Target, a DUF3024 domain-containing protein from Actinomycetes: MAAVSTPEIHVRRIASYCAGRVPNHLRDQVQVVHNVRGSAVTIIETRPPWDGSDGEWTRRPIAQLRYDRRRWRLWWPDRRNRWHAVDAPAAHSPDPLLEILDDPTRAPFW

Starting binder, a 125-residue nanobody (VHH): EVQLQASGGGFVQPGGSLRLSCAASGYSIRLFAMGWFRQAPGKEREFVSAIRYDRGADTYYADSVKGRFTISRDNSKNTVYLQMNSLRAEDTATYYCAPASYSSGSWRASPNTYWGQGTQVTVSS

Computed backbone of the complex, before any changes:
Amino acid sequence: MAAVSTPEIHVRRIASYCAGRVPNHLRDQVQVVHNVRGSAVTIIETRPPWDGSDGEWTRRPIAQLRYDRRRWRLWWPDRRNRWHAVDAPAAHSPDPLLEILDDPTRAPFW
Amino acid sequence: EVQLQASGGGFVQPGGSLRLSCAASGYSIRLFAMGWFRQAPGKEREFVSAIRYDRGADTYYADSVKGRFTISRDNSKNTVYLQMNSLRAEDTATYYCAPASYSSGSWRASPNTYWGQGTQVTVSS
């Protein structure tokens, strides 16, 4: 039921952000996807095996947007994949938080 | 439109140095391994150097340039660099930058690479 509580238009905006990260002709090298679990949307970087084999693609979490009380907040994963809140105000939509992901002065996400 | 602009080439004597720059527009390079490739007249384009995308940013070099060339990247400027020291006549070529991938034991430019005009490096006494 938690997935029903996140606004679909906001989840679509996050999905569009993910799809736009990678030019179409480079999608065999990296893709950016999202995963919805409850009220959280996780942005994930996936890559083929570095050695060029046909093995399973790796998954690295980049960021997580959490929806609570009609607001979104941004979280980042440490090296052990534990989530920590980003020091930023809650937002009515994903856009201000997605801009933080692209801010080169806050570059630890990618 | 996705573009890669290589610059910084020129004429230099053997033993000299040059620093090449590659500025990308239309996409962010921070997700991609990036490489330098070169082509001398009458020869195939060949791998020179690559730098990975992660924060460790491992670097790779063709044997012919190892120890003399240094690749680096500045993701905030969306730019890759190649510092070329101890230049030799055989380094004379047009230099290009491109997204790169490692496959079948070698570094290659990504399929459908947008090869720009490159930048000419001429090493002559």

The site is built largely from target loops, with some helix and strand. It offers nonpolar side chains (Val22, Pro23, Leu26, Val30, Trp50, Trp110) among polar and charged ones (Arg21, Asp28, Gln29, Arg47). All three of the nanobody's binding loops, CDR1, CDR2 and CDR3, touch it. Residues are numbered sequentially along each chain, not by an antibody scheme.

Each mutant is built on and compared with the reference, the best design so far, beginning with the starting binder. All structures and binding changes here are computed, and none has been measured.

## Mutant 1: position 53

Q: Does p.Tyr53Arg disrupt the binder's association with the target?

A: Yes, association is predicted to be disrupted. In the reference, Tyr53 of CDR2 lies against target Arg47, and with arginine there the binder cannot be placed reliably. The mutation probably trades a favorable pairing of aromatic ring and cation for two repelling charges.

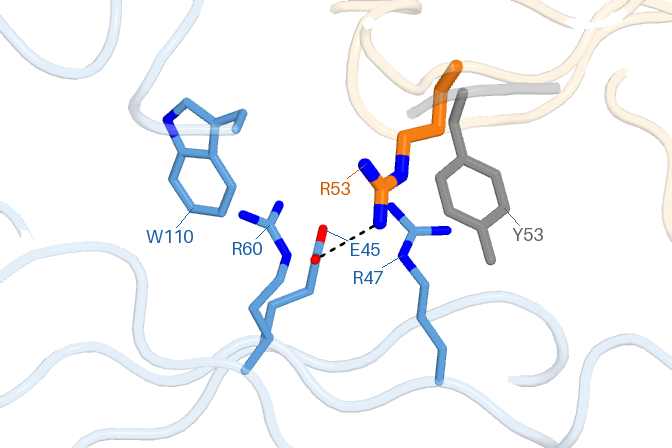
The p.Tyr53Arg site, with the old side chain gray, the new one orange, and target Glu45, Arg47, Arg60 and Trp110 blue. These views use one predicted model apiece and draw its polar contacts as dashes; the description keeps to bonds found in a majority of the models.

## Mutant 2: position 32

Q: Does p.Phe32Gln reduce binding to the target?

A: Yes, it reduces predicted binding. Phe32 of CDR1 rests on a hydrophobic patch formed by target Val22, Pro23, Leu26 and Val30. The mutant finds no convincing position on the target, likely because a polar amide cannot cover that patch as a ring does.

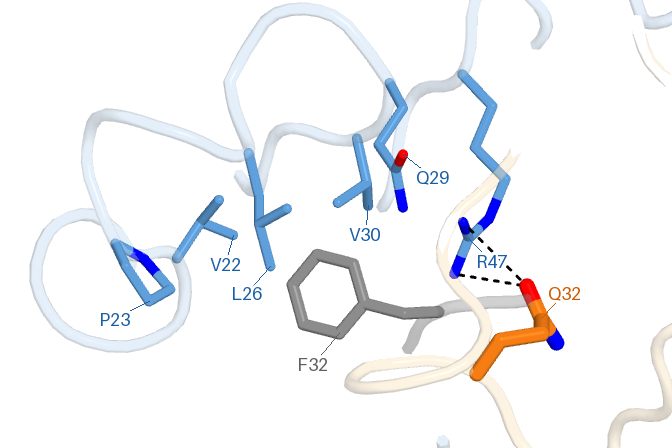
The p.Phe32Gln mutation beside target Val22, Pro23, Leu26 and Val30.

## Mutant 3: positions 31 and 53

Q: Is binding to the target enhanced by the p.Leu31Lys/p.Tyr53Leu variant?

A: No, predicted binding is diminished. Leu31 of CDR1 nestles against target Arg21 and Trp110 and makes a backbone hydrogen bond to Arg47. No dependable complex emerges for the mutant. Lysine brings positive charge near those arginines, while Leu53 lacks the ring that meets Arg47, so either could be responsible.

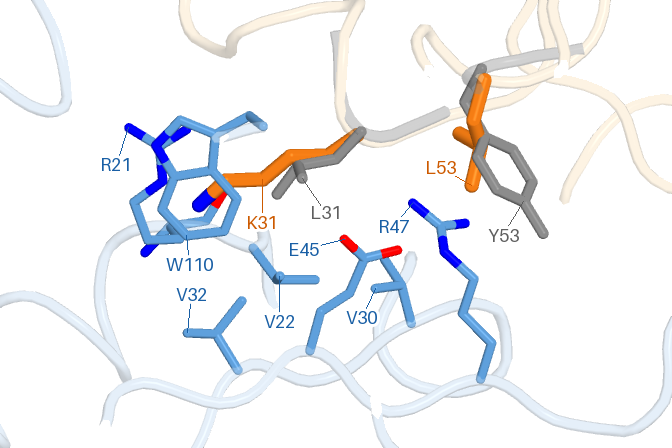
The p.Leu31Lys/p.Tyr53Leu variant overlaid on the reference pose, with target Arg21, Arg47 and Trp110.

## Mutant 4: position 114

Q: Would you expect p.Tyr114Ile to loosen this binder's hold on the target?

A: No, it tightens the modelled hold. Neither tyrosine nor isoleucine keeps a consistent target contact from this CDR3 position, although binder Ser76 now touches target Pro104. The effect may be indirect, since local contacts do not explain it. This mutant becomes the reference.

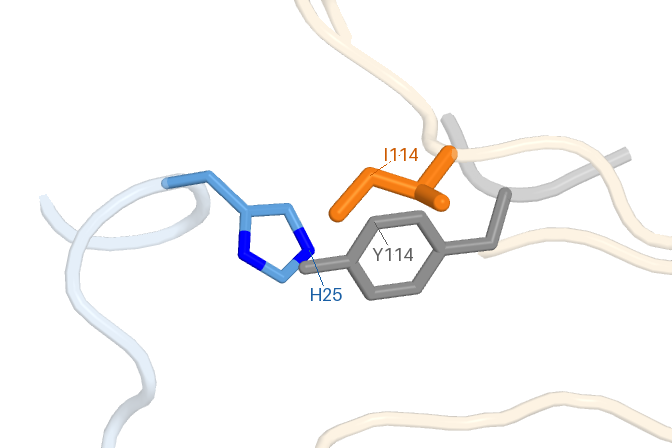
The p.Tyr114Ile mutation, shown with target His25.

## Mutant 5: position 27

Q: Does p.Tyr27Phe confer improved recognition of the target?

A: Yes, predicted recognition improves. Both rings sit against target Pro23 and Leu26, and shedding the hydroxyl may suit these nonpolar neighbors. Further along CDR1, Arg30 gains a hydrogen bond to the backbone of target Leu101 and contact with Asp102. The reference now carries p.Tyr27Phe/p.Tyr114Ile.

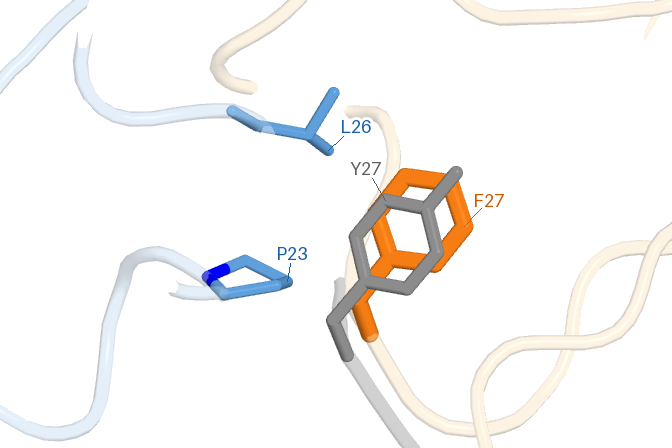
The p.Tyr27Phe mutation next to target Pro23 and Leu26.

## Mutant 6: position 30

Q: Does p.Arg30Ile disrupt the binder's association with the target?

A: Yes, computed association is severely disrupted. Binder Arg30 hydrogen-bonds to the backbone of target Leu101, forms a salt bridge with Asp102 and leans on Trp110. Short, uncharged isoleucine can supply neither polar interaction, which may be why the mutant has no well-defined binding mode.

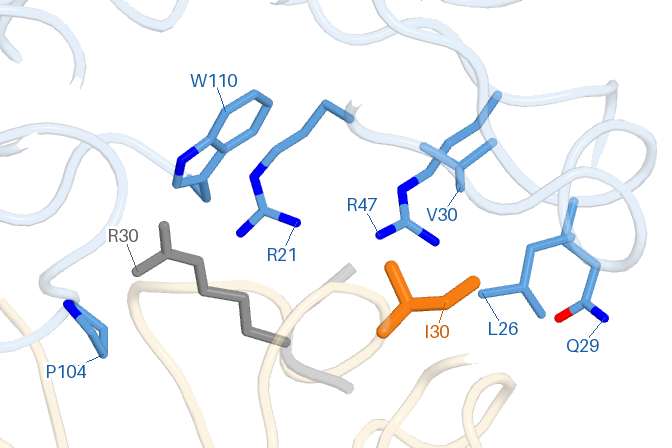
A view of p.Arg30Ile with target Arg21, Pro104 and Trp110.

## Mutant 7: position 33

Q: Does p.Ala33Lys reduce binding to the target?

A: No, predicted binding holds about level. Ala33 of CDR1 only grazes target Gln29, and lysine merely brushes Gln29 and Trp50. There appears to be room for a longer side chain but little for it to do. The reference keeps alanine.

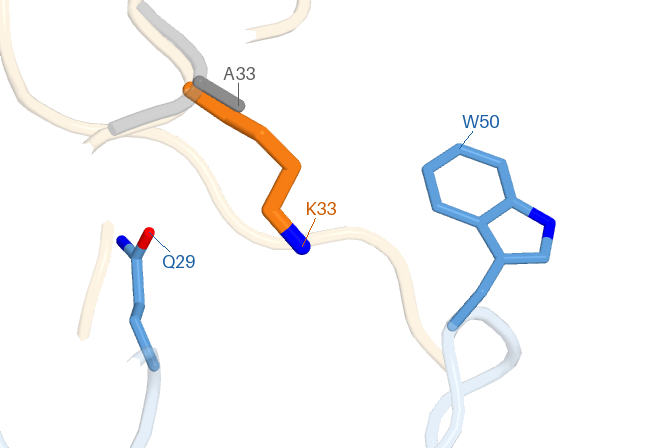
The p.Ala33Lys mutation with target Gln29 and Trp50.

## Mutant 8: position 53

Q: Is binding to the target enhanced by the p.Tyr53Ala variant?

A: No, it is predicted to be greatly diminished. Where the binder's tyrosine lies against target Arg47, alanine's methyl group scarcely reaches it. No charge is introduced, so the loss suggests that the tyrosine's packing matters in itself.

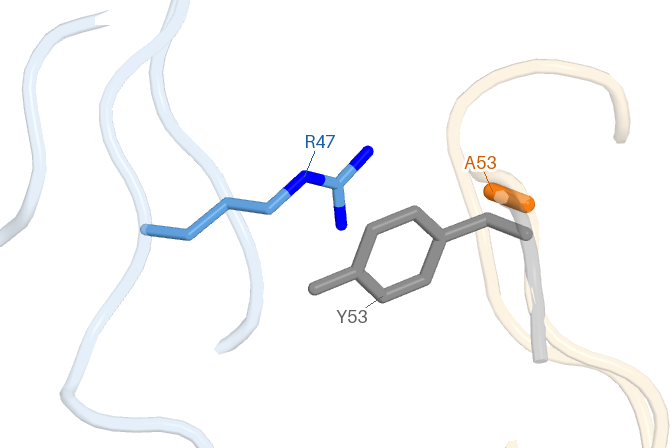
The p.Tyr53Ala mutation opposite target Arg47.

## Mutant 9: positions 31 and 55

Q: Would you expect p.Leu31Val/p.Arg55Gly to loosen this binder's hold on the target?

A: Yes, the modelled hold loosens sharply, and the binder's placement becomes uncertain. Removing Arg55 from CDR2 should ease repulsion from nearby target Arg60, but glycine may also make the loop floppier. Valine may be too short to reproduce leucine's fit against target Arg21 and Trp110. These effects cannot be separated here.

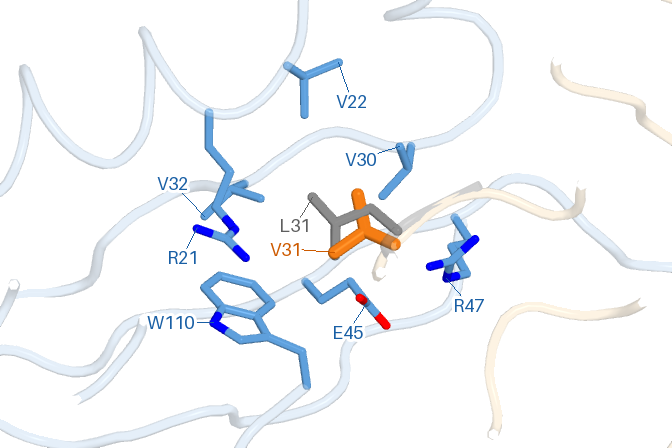
The p.Leu31Val mutation among target Arg21, Val30, Arg47 and Trp110.

## Mutant 10: position 31

Q: Does p.Leu31Asp confer improved recognition of the target?

A: No, predicted recognition worsens greatly. An acid might look like a good partner for target Arg21 and Arg47, yet no credible complex results. Leucine's contact with target Arg21 and Trp110 is probably hydrophobic, and burying a carboxylate there would mean stripping away its water at considerable cost.

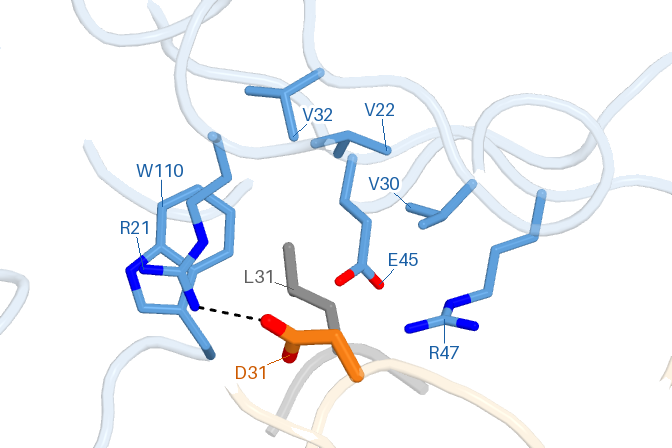
A view of p.Leu31Asp with target Arg21, Glu45, Arg47 and Trp110.

## Mutant 11: positions 31 and 99

Q: Does p.Leu31Asn/p.Pro99Leu disrupt the binder's association with the target?

A: Yes, association is predicted to suffer badly, with no clear docking arrangement. Asparagine puts a polar group where leucine meets target Trp110. Replacing Pro99, which rests on target Leu26, also removes a backbone constraint from CDR3. Either mutation, or both, could account for the loss.

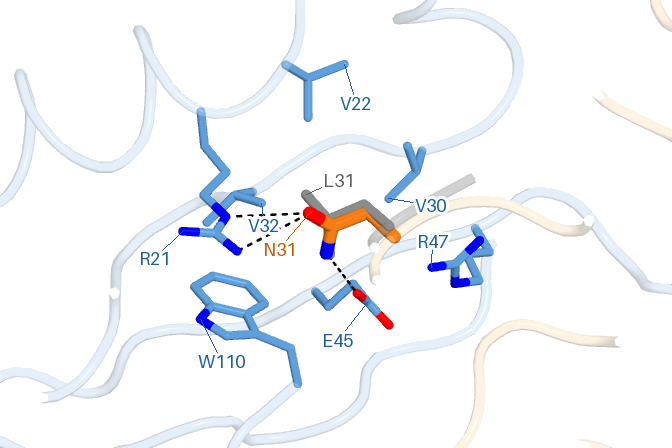
The p.Leu31Asn mutation near target Arg21, Val22, Arg47 and Trp110.

## Mutant 12: positions 33 and 99

Q: Does p.Ala33Asn/p.Pro99His reduce binding to the target?

A: Yes, it reduces computed binding. Asn33 skims target Gln29 as alanine does, and His99 keeps proline's contact with target Leu26. However, binder Phe27 loses Leu26, even as Tyr53 gains a hydrogen bond to target Arg47. The bulkier histidine may disturb packing around Leu26, though it is not tested alone.

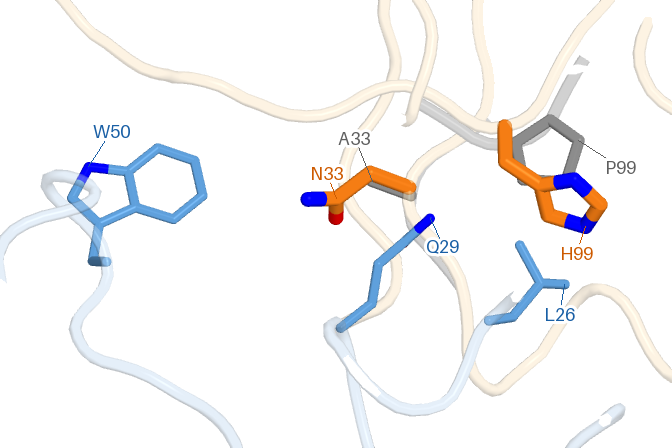
The p.Ala33Asn/p.Pro99His pair with target Leu26, Gln29 and Trp50.

## Mutant 13: positions 53 and 102

Q: Is binding to the target enhanced by the p.Tyr53Arg/p.Tyr102Phe variant?

A: No, predicted binding is much diminished, and the complex cannot be modelled with confidence. Arginine again replaces the ring facing target Arg47, while CDR3's Tyr102, which lies against target Trp50, loses its hydroxyl. The drop is steeper than for mutant 1, but the reference has changed too, so the difference cannot be assigned to Phe102.

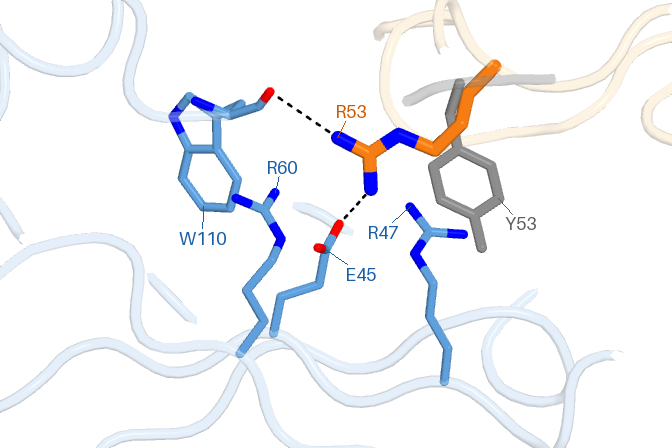
The p.Tyr53Arg mutation with target Glu45, Arg47, Arg60 and Trp110.

## Mutant 14: position 53

Q: Would you expect p.Tyr53Ile to loosen this binder's hold on the target?

A: Yes, the predicted hold loosens. Isoleucine still contacts target Arg47, but binder Arg30 loses its hydrogen bond to target Leu101 and its packing against Asp102, and binder Ser76 leaves target Pro104. A branched side chain may seat the binder differently from a flat ring.

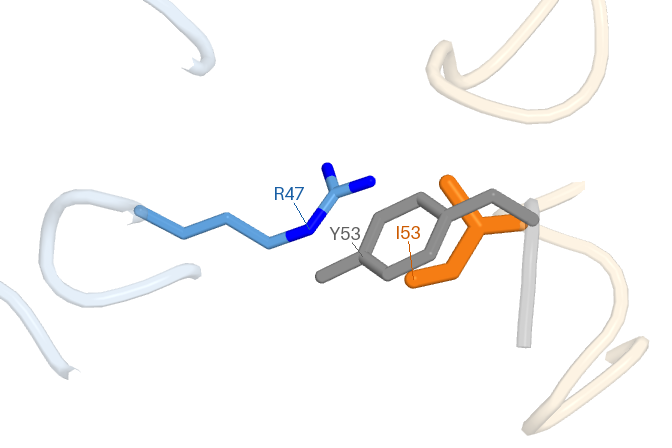
The p.Tyr53Ile mutation beside target Arg47.

## Mutant 15: positions 30 and 31

Q: Does p.Arg30Gln/p.Leu31Ile confer improved recognition of the target?

A: No, modelled recognition worsens. Gln30 stays on target Trp110 and hydrogen-bonds to Arg21, but gives up the Leu101 hydrogen bond and Asp102 salt bridge. Ile31 keeps target Trp110 and the backbone bond to Arg47, while exchanging Arg21 for Val30. Both the lost polar interactions and the altered branching are plausible causes.

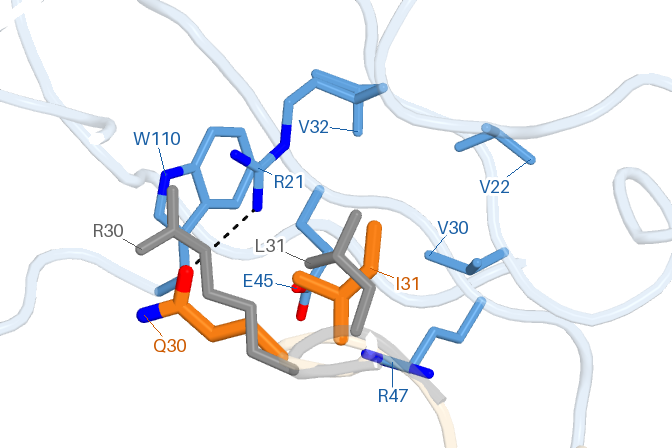
The p.Arg30Gln/p.Leu31Ile pair with target Arg21, Val30, Arg47 and Trp110.

## Mutant 16: positions 100 and 101

Q: Does p.Ala100Val/p.Ser101Arg disrupt the binder's association with the target?

A: No, association is predicted to be strongly promoted. In CDR3, Ala100 hardly reaches target Gln29, whereas Val100 makes a backbone hydrogen bond to it. Arg101 keeps serine's contact with Gln29 and extends to target Pro48.

Their neighbors join in: binder Pro99 gains a backbone hydrogen bond to target Gln29, Tyr102 meets target Asp51, and Ser110 hydrogen-bonds to target Asp28. Meanwhile, binder Arg30 and Ser76 let go of target Leu101, Asp102 and Pro104. A better-seated CDR3 seems to outweigh those losses, though neither mutation can take sole credit. This mutant becomes the reference.

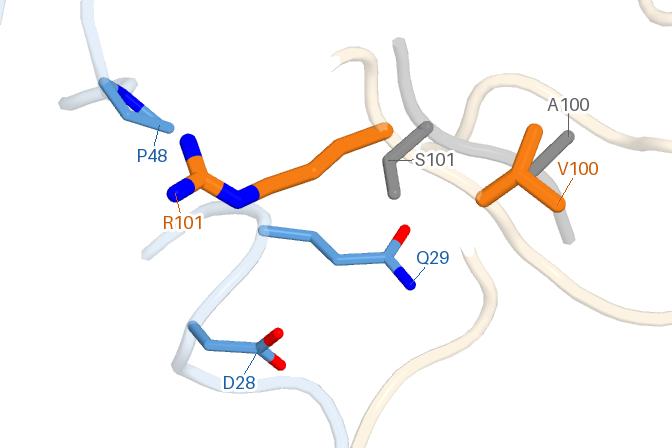
The p.Ala100Val/p.Ser101Arg pair with target Asp28, Gln29 and Pro48.

## What this target wants

The best design overall is mutant 16, which carries p.Tyr27Phe/p.Ala100Val/p.Ser101Arg/p.Tyr114Ile and is predicted to bind far better than the starting nanobody, with a confidently modelled interface.

Final sequence: EVQLQASGGGFVQPGGSLRLSCAASGFSIRLFAMGWFRQAPGKEREFVSAIRYDRGADTYYADSVKGRFTISRDNSKNTVYLQMNSLRAEDTATYYCAPVRYSSGSWRASPNTIWGQGTQVTVSS

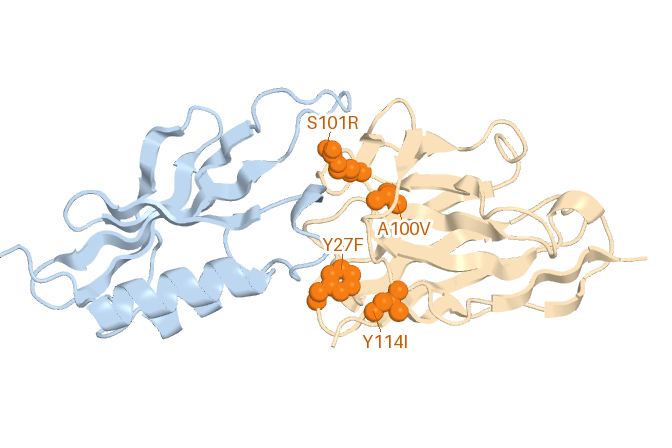
The final complex, with the target pale blue, the binder pale orange and side chains that differ from the start as orange spheres.

The predictions favor a hydrophobic face on CDR1: Phe27 and Phe32 over the patch around target Leu26, and Leu31 against target Trp110 with a backbone hydrogen bond to Arg47. Every mutant replacing Leu31 fares worse, although only aspartate is tested alone. Binder position 30 does best with arginine, even though only its Trp110 contact survives in the final complex. At binder position 53, facing target Arg47, tyrosine outperforms isoleucine, alanine and arginine, pointing to a preference for an aromatic ring.

In CDR3, the predictions favor Pro99 followed by the Val100 and Arg101 pair, with the loop hydrogen-bonded to target Asp28 and Gln29. They also prefer isoleucine to tyrosine at binder position 114, without a direct contact to explain it.

They argue against polar or charged side chains at binder positions 31 and 32, a short nonpolar one at 30, and a tiny or positive one at 53. Positive charge has to be judged locally: arginine is disfavored opposite target Arg47, yet belongs to the best design beside target Gln29 and Pro48.